Reshaping an antibody against a TusA family sulfurtransferase

The starting design was an antibody Fv that sat on a largely helical face of its target, a sulfurtransferase TusA family protein, and held it mainly through the heavy-chain loops. Every structure and outcome described here was computed, and none rests on a binding experiment.

Target sequence: MVRHIVDARGSFCPGPITELIKTYRKAQTGDEIELLATDPAAKSDVAAWAAKSKNEVVEVKDEEGYIKIVIRVLSKGS

Starting design: VH: EVQLAESGGGLVQPGGSLRLSCAASGFDLDDSYMHWVRQVTGNGLEWVSTIYFFDITYYSDSVKGRFTVSRENAKNALFLQINGLRAGDTAVYYCARLEPDPGVELDLWGRGTLVTVSS VL: DIQMTQSPSSLSASLGDRVTITCRASQTTTNPLNWYQQKPGKAPKLLIYGADKLQIGVPSRFSGSGSGTDFTLTISSLQPEDFATYYCQQFYYSRFNTFGQGTRLEIK

Predicted starting complex, target first:
Amino acid sequence: MVRHIVDARGSFCPGPITELIKTYRKAQTGDEIELLATDPAAKSDVAAWAAKSKNEVVEVKDEEGYIKIVIRVLSKGS
Amino acid sequence: EVQLAESGGGLVQPGGSLRLSCAASGFDLDDSYMHWVRQVTGNGLEWVSTIYFFDITYYSDSVKGRFTVSRENAKNALFLQINGLRAGDTAVYYCARLEPDPGVELDLWGRGTLVTVSS
Amino acid sequence: DIQMTQSPSSLSASLGDRVTITCRASQTTTNPLNWYQQKPGKAPKLLIYGADKLQIGVPSRFSGSGSGTDFTLTISSLQPEDFATYYCQQFYYSRFNTFGQGTRLEIK
């Protein structure tokens, strides 16, 4: 089990979701992905992706000046 | 020989429907942000729809509820179902692979397919 | 909804001229702005991404700048192959991405 850190701060939608998905393709079931983003659209984009892909958003935290979103990889479906 | 080829355009009555197709060669569609972009003759480009990984879809407000983008991975093909057609939908429809943050990735466009809505 | 307005809608220029085209977004957005070139009968081609980054294979006479709502594309010394229509574009996938209406650059 690995936690992957994806720093997408400074990029804009769909940049954060794009980097998340690139990392997800390399991740394994049971891994976690921690996405750091400054674009507020990242919350809704990640939520929509997680619902469709059957993966889990386990944390959404507003930090000072950015957002941290943690995803647990549950499915590697196509 | 990476390329996109659109088909399925034609003349249609107002209120009618067409199904546009886009065949991809040389790359897998399911790894890419795929778009439909249209252009009225002599006018500008208008983004229509996007589909990405796990069939997450986005639509412009002008087509929402009338158009449906989809893909069939087995055929490596992208589709746009266009219903309730109006005069304002008359355009050349492009299929495109456009990365949101391209970096060194090249954009890829088809030649377009013409949809004409008769008056 | 975000609208992109380009200025001018058309212009005529001579070879070697410096040309500036502007793009204004109707709202401040965090979305990157891109510039495309389109010649008659051809599909568009990406020139500039992220407001100021040159796409691979694009000549260095093209440059972009700006942030927030105001962006510019500059061609420092026009060449014959630069006569085309130019579009700005900003992706915003939660609603739609927006192209500007285009700027037609013609030979004077």

Residues are numbered sequentially along each chain, not by an antibody scheme. In heavy-chain CDR-H1, D31 formed a salt bridge with target R25, and Y33 hydrogen-bonded to target T18. In CDR-H2, Y52 and F53 lay against target I21, F54 rested on target Y24, K52, S53 and the C-terminus, and I56 met target W49. Light-chain Y93 leaned on target P14. Each design was compared with the parent sequence, meaning the best one so far.

The first design, heavy-chain Y58->R + light-chain T30->V, scored below the parent sequence. Y58 in CDR-H2 had only grazed target D45, and T30 in CDR-L1 had no lasting contact. An arginine might pair with an aspartate, but no reliable pose emerged, and the old contacts did not explain the drop.

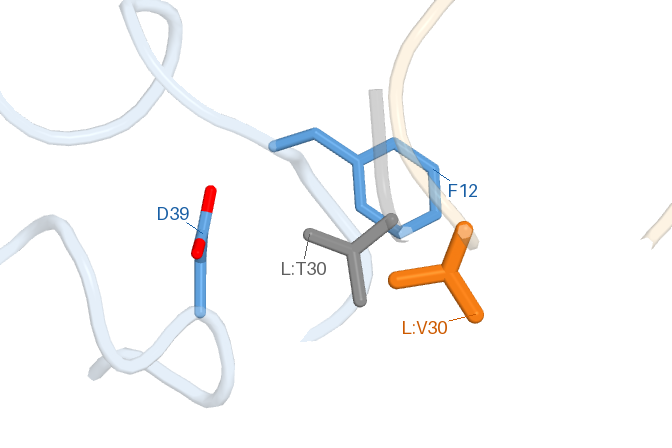
Light-chain T30->V laid onto the earlier pose near target F12 and D39, with the old side chain gray, the new one orange and target residues blue. Each close-up shows one of several predicted models, with close polar atoms joined by dashes; the discussion ignores those that don't recur across predictions.

Heavy-chain D31->Y + Y52->Q + P100->I also came in below the parent sequence, and its placement was uncertain. The changes removed the charge that paired with target R25 and the ring that covered target I21, along with a CDR-H3 proline that brushed target T18. Either of the first two losses could have mattered.

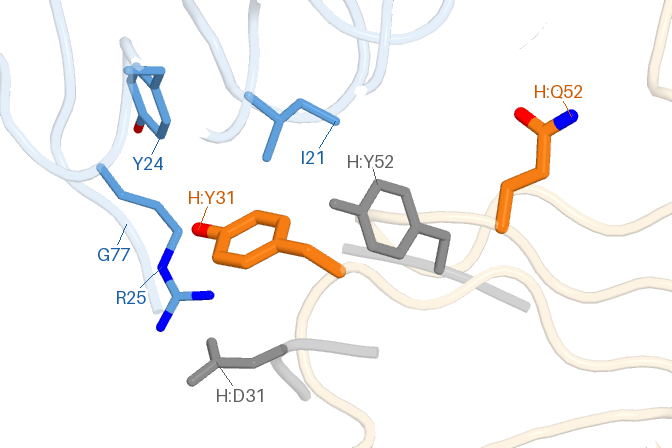
Heavy-chain D31->Y + Y52->Q, with target I21, Y24, R25 and G77.

On its own, heavy-chain I56->W scored below the parent sequence. The isoleucine had fitted against target W49, whereas the tryptophan design found no dependable pose. The much larger ring may have been too bulky for this spot.

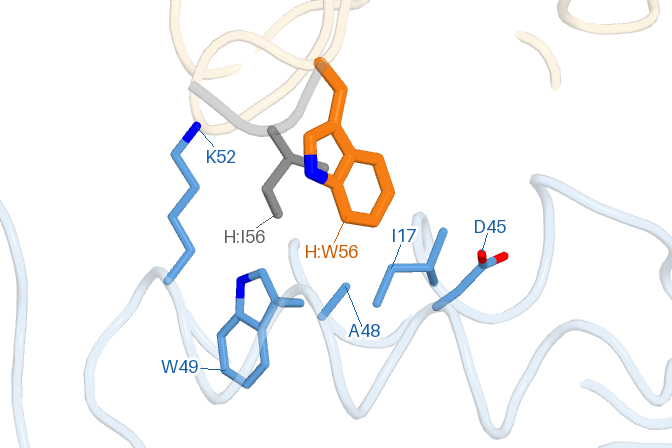
Heavy-chain I56->W beside target A48, W49 and K52.

With heavy-chain D55->L, the design fell below the parent sequence and could not be placed with confidence. D55 had made a backbone hydrogen bond with target K52. Aspartate often stabilizes tight turns, so leucine may have disturbed the shape of CDR-H2.

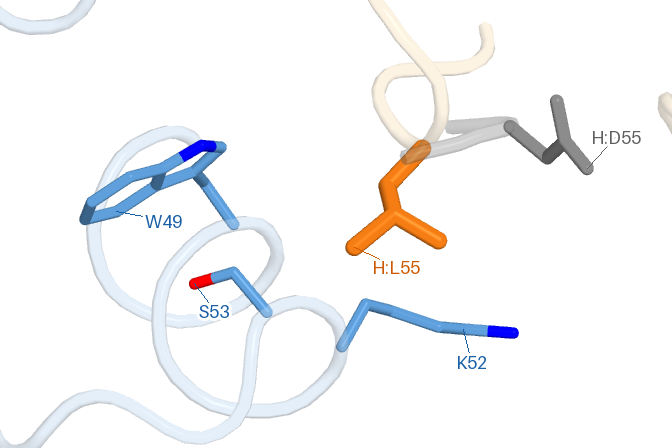
Heavy-chain D55->L near target W49, K52 and S53.

Heavy-chain P100->F scored about level with the parent sequence. Where proline had skimmed target T18, phenylalanine lay against target P14. The pose moved, and light-chain Y93 picked up target C13 and D45, hydrogen-bonding to the latter. These added contacts brought no net gain.

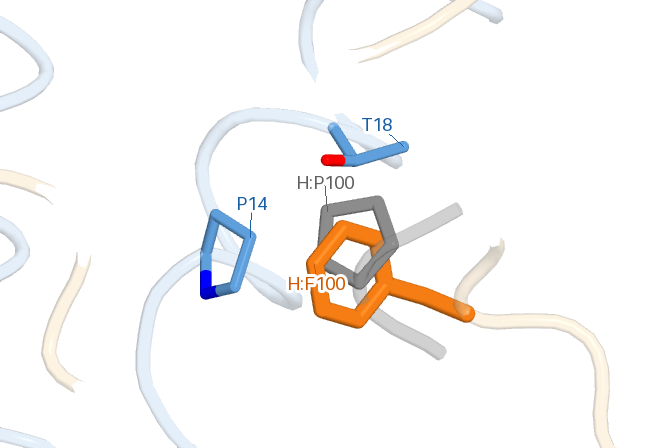
Heavy-chain P100->F with target P14 and T18.

Heavy-chain I56->L likewise left the standing essentially unchanged. Leucine kept the contact with target W49 and added target A48, as might suit a hydrophobic side chain of the same size. The starting design remained the parent sequence.

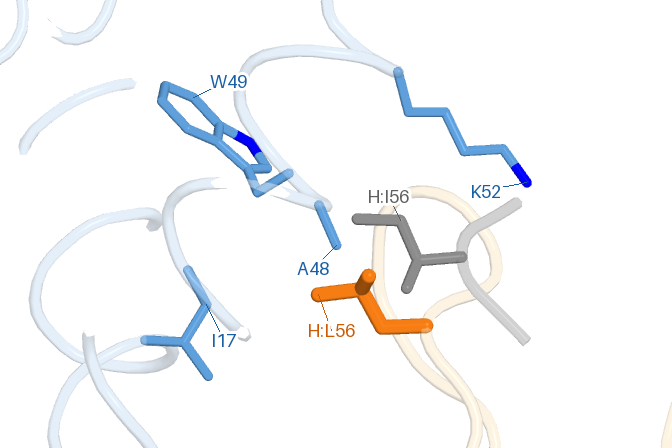
Heavy-chain I56->L next to target A48, W49 and K52.

Next came heavy-chain Y52->R + E99->P, which scored below the parent sequence and gave no trustworthy pose. Arginine put a charge where tyrosine had covered the hydrophobic target I21. E99 had no steady contact, but proline could have constrained CDR-H3, so neither change could be singled out.

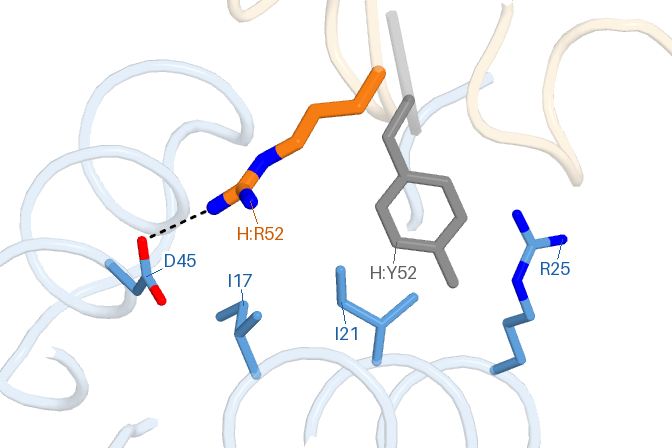
Heavy-chain Y52->R among target I17, I21, R25 and D45.

Heavy-chain P100->Y scored far above the parent sequence and took its place. Instead of brushing target T18, the new ring spread across target P14, G15 and T18, where a loop enters a helix. Light-chain Y93 also gained target C13 and A41. Glycine leaves an exposed patch that a flat ring can cover, but phenylalanine had brought no benefit, which suggested that the hydroxyl mattered, perhaps by settling the ring near polar neighbors.

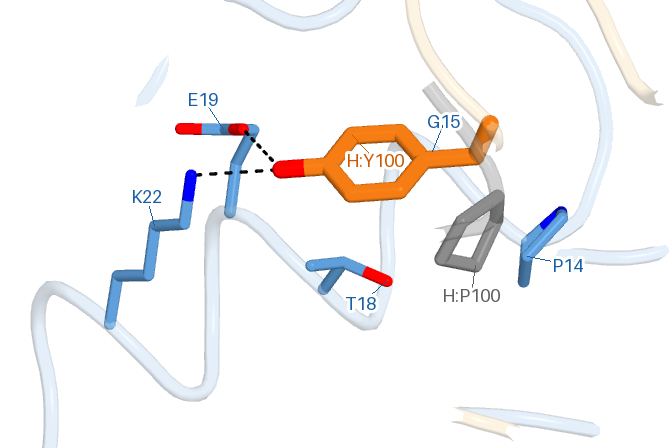
Heavy-chain P100->Y with target P14, G15, T18, E19 and K22.

Heavy-chain Y33->F + D101->E + light-chain T30->H landed far below this new parent sequence. F33 still lay on target P14 but could no longer hydrogen-bond to target T18. D101 had made no steady contact, while the longer E101 brought its negative charge close to target E19. Light-chain H30 settled on target F12, and heavy-chain F53 reached target T18. The lost bond and the charge repulsion were both plausible costs.

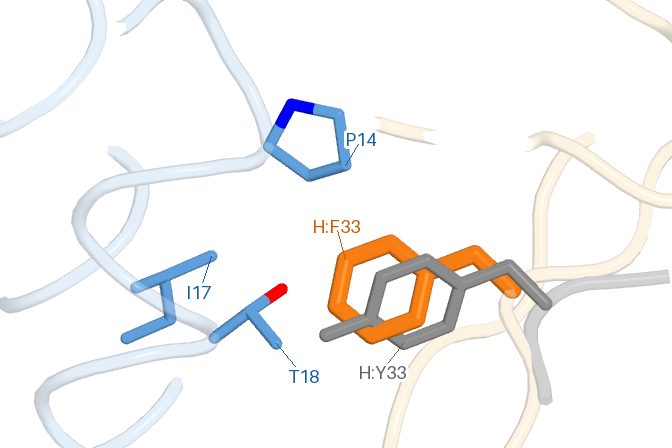
Heavy-chain Y33->F beside target P14, I17 and T18.

The design with heavy-chain F53->H + F54->M + Y100->L scored far below the parent sequence, with no credible pose. In the parent sequence, F53 had covered target I17, I21, D45 and W49, F54 had lain on target I21, W49, K52 and S53, and Y100 had spanned target P14, G15 and T18. Three well-seated rings were replaced together, so their separate costs remained unknown.

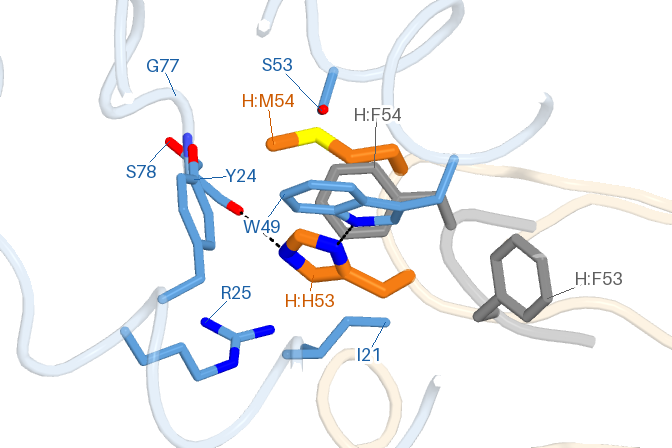
Heavy-chain F53->H + F54->M, with target I21, Y24, W49 and S53.

Taken alone, heavy-chain D101->E put the design far below the parent sequence. Unlike the aspartate, the glutamate formed a salt bridge with target K22, but the pose shifted. Heavy-chain I56 gained target K52, light-chain Y92 gained target D39 and A41, and light-chain Y93 lost A41. These contacts did not explain the fall. They showed that a new salt bridge is no guarantee, and the result suggested that this change could also have accounted for the earlier drop alongside Y33->F.

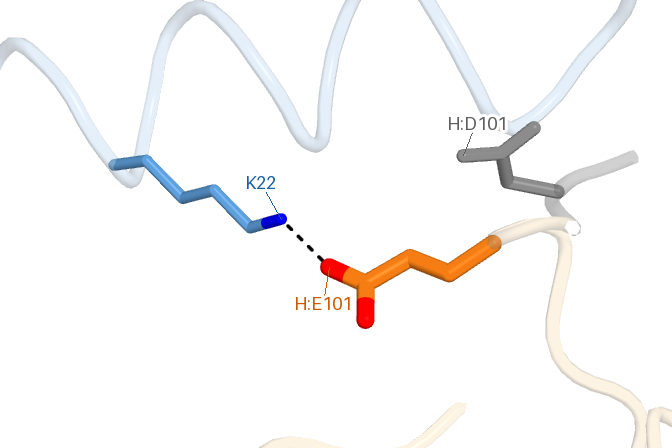
Heavy-chain D101->E and target K22.

Light-chain N31->H scored below the parent sequence. The CDR-L1 asparagine had lightly touched target F12 and C13, and histidine kept neither contact. As the antibody moved, heavy-chain F53, I56 and Y100 found new partners, but heavy-chain Y33 lost its hydrogen bond to target T18 and heavy-chain F54 left target W49. A peripheral change thus seemed to have unsettled central contacts.

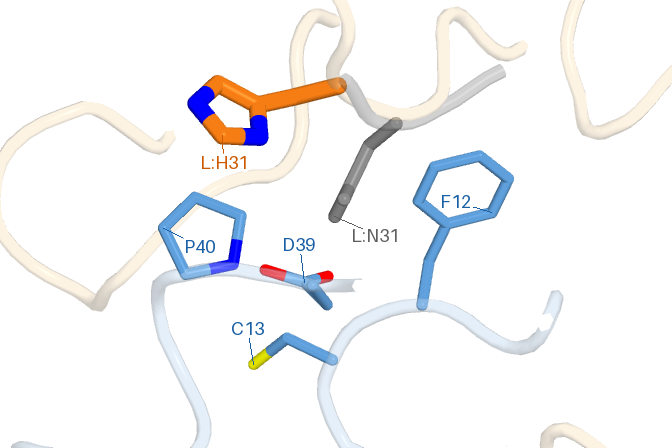
Light-chain N31->H near target F12, C13, D39 and P40.

Heavy-chain I56->L + E105->F + light-chain S94->G rose above the parent sequence, and all three changes were carried forward. L56 rested on target K52, where isoleucine had only grazed target A48. Heavy-chain position 105 had no steady contact before or after, and G94 in CDR-L3 came just within reach of target C13 and P14. In the shifted pose, heavy-chain Y52 hydrogen-bonded to target D45 and heavy-chain V104 met target F12, while light-chain Y93 lost target C13. I56->L had been neutral in the starting design, and the gain could be assigned only to the combination.

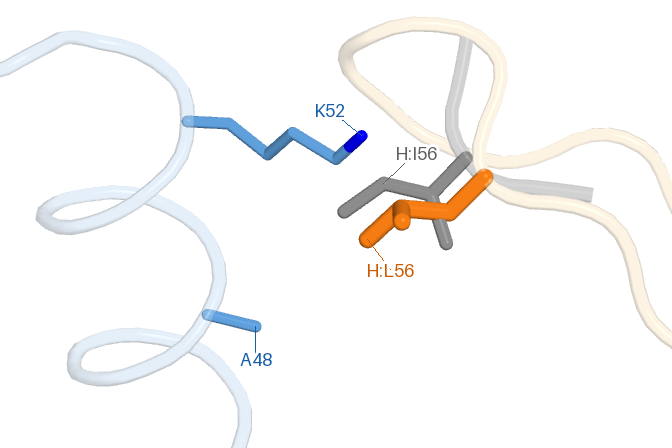
Heavy-chain I56->L with target A48 and K52.

Heavy-chain F54->L + T57->E scored above the parent sequence and replaced it. Leucine kept the phenylalanine's contacts with target W49, K52 and S53, so an aromatic ring appeared dispensable there. Neither T57 nor E57 touched the target steadily, and the contacts left the improvement unexplained.

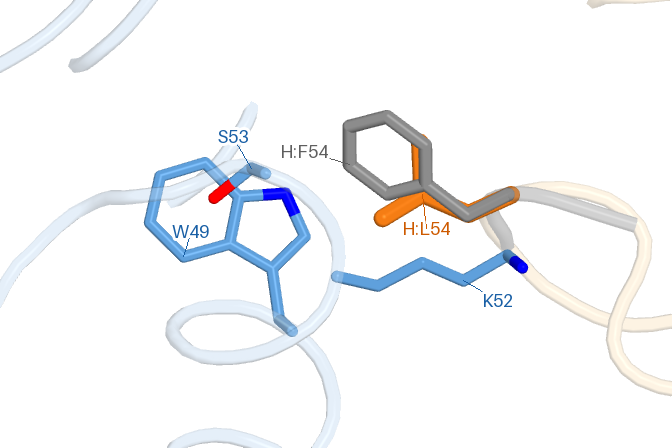
Heavy-chain F54->L against target W49, K52 and S53.

Heavy-chain L54->F + L56->I + Y100->G dropped far below the parent sequence and yielded no convincing pose. Two changes restored the original residues where leucines had met target W49, K52 and S53. The third removed a tyrosine that by now both covered target P14, G15 and T18 and hydrogen-bonded to target E19 and K22. Since F54 and I56 had been tolerated earlier, losing the tyrosine was the likeliest cause, although it was not isolated.

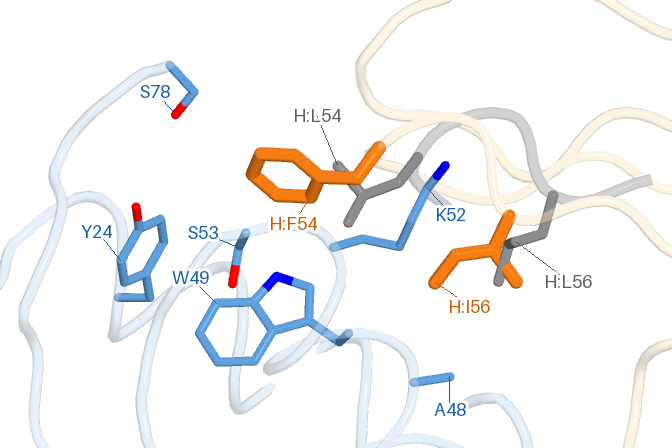
Heavy-chain L54->F + L56->I near target A48, W49, K52 and S53.

The best design overall therefore carried heavy-chain F54->L + I56->L + T57->E + P100->Y + E105->F + light-chain S94->G. It scored far above the starting design, and its interface was predicted with moderate confidence.

Final design: VH: EVQLAESGGGLVQPGGSLRLSCAASGFDLDDSYMHWVRQVTGNGLEWVSTIYFLDLEYYSDSVKGRFTVSRENAKNALFLQINGLRAGDTAVYYCARLEYDPGVFLDLWGRGTLVTVSS VL: DIQMTQSPSSLSASLGDRVTITCRASQTTTNPLNWYQQKPGKAPKLLIYGADKLQIGVPSRFSGSGSGTDFTLTISSLQPEDFATYYCQQFYYGRFNTFGQGTRLEIK

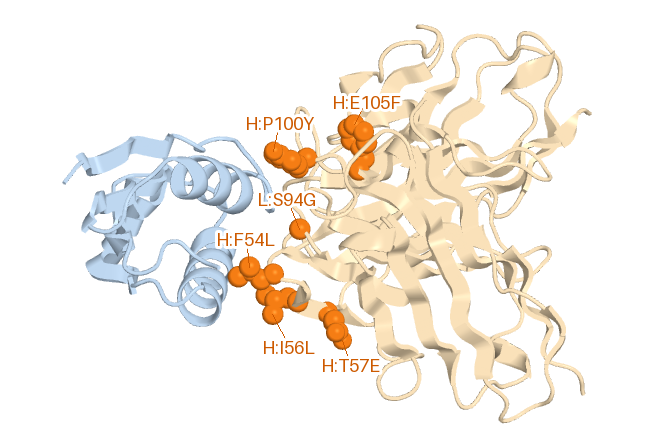
The whole final complex, with the target pale blue, the binder pale orange and side chains that differ from the start as orange spheres.

Above all, the predictions favored tyrosine at heavy-chain 100, with its ring over target P14, G15 and T18 and hydrogen bonds to target E19 and K22. The best model also placed hydrophobic side chains on the patch around target I17, I21, W49 and K52, using phenylalanine at heavy-chain 53 and leucines at 54 and 56. Heavy-chain L98 covered target P14, while heavy-chain V104 and light-chain P32 covered target F12. Polar partners completed the interface: heavy-chain D31 for target R25, heavy-chain Y33 for target T18, and heavy-chain Y52 and light-chain R95 for target D45.

The predictions disfavored tryptophan at heavy-chain 56, leucine at heavy-chain 55, glutamate at heavy-chain 101 and histidine at light-chain 31. Replacing heavy-chain D31, Y33, Y52 or F53 also looked risky, though those changes were tried only in combination.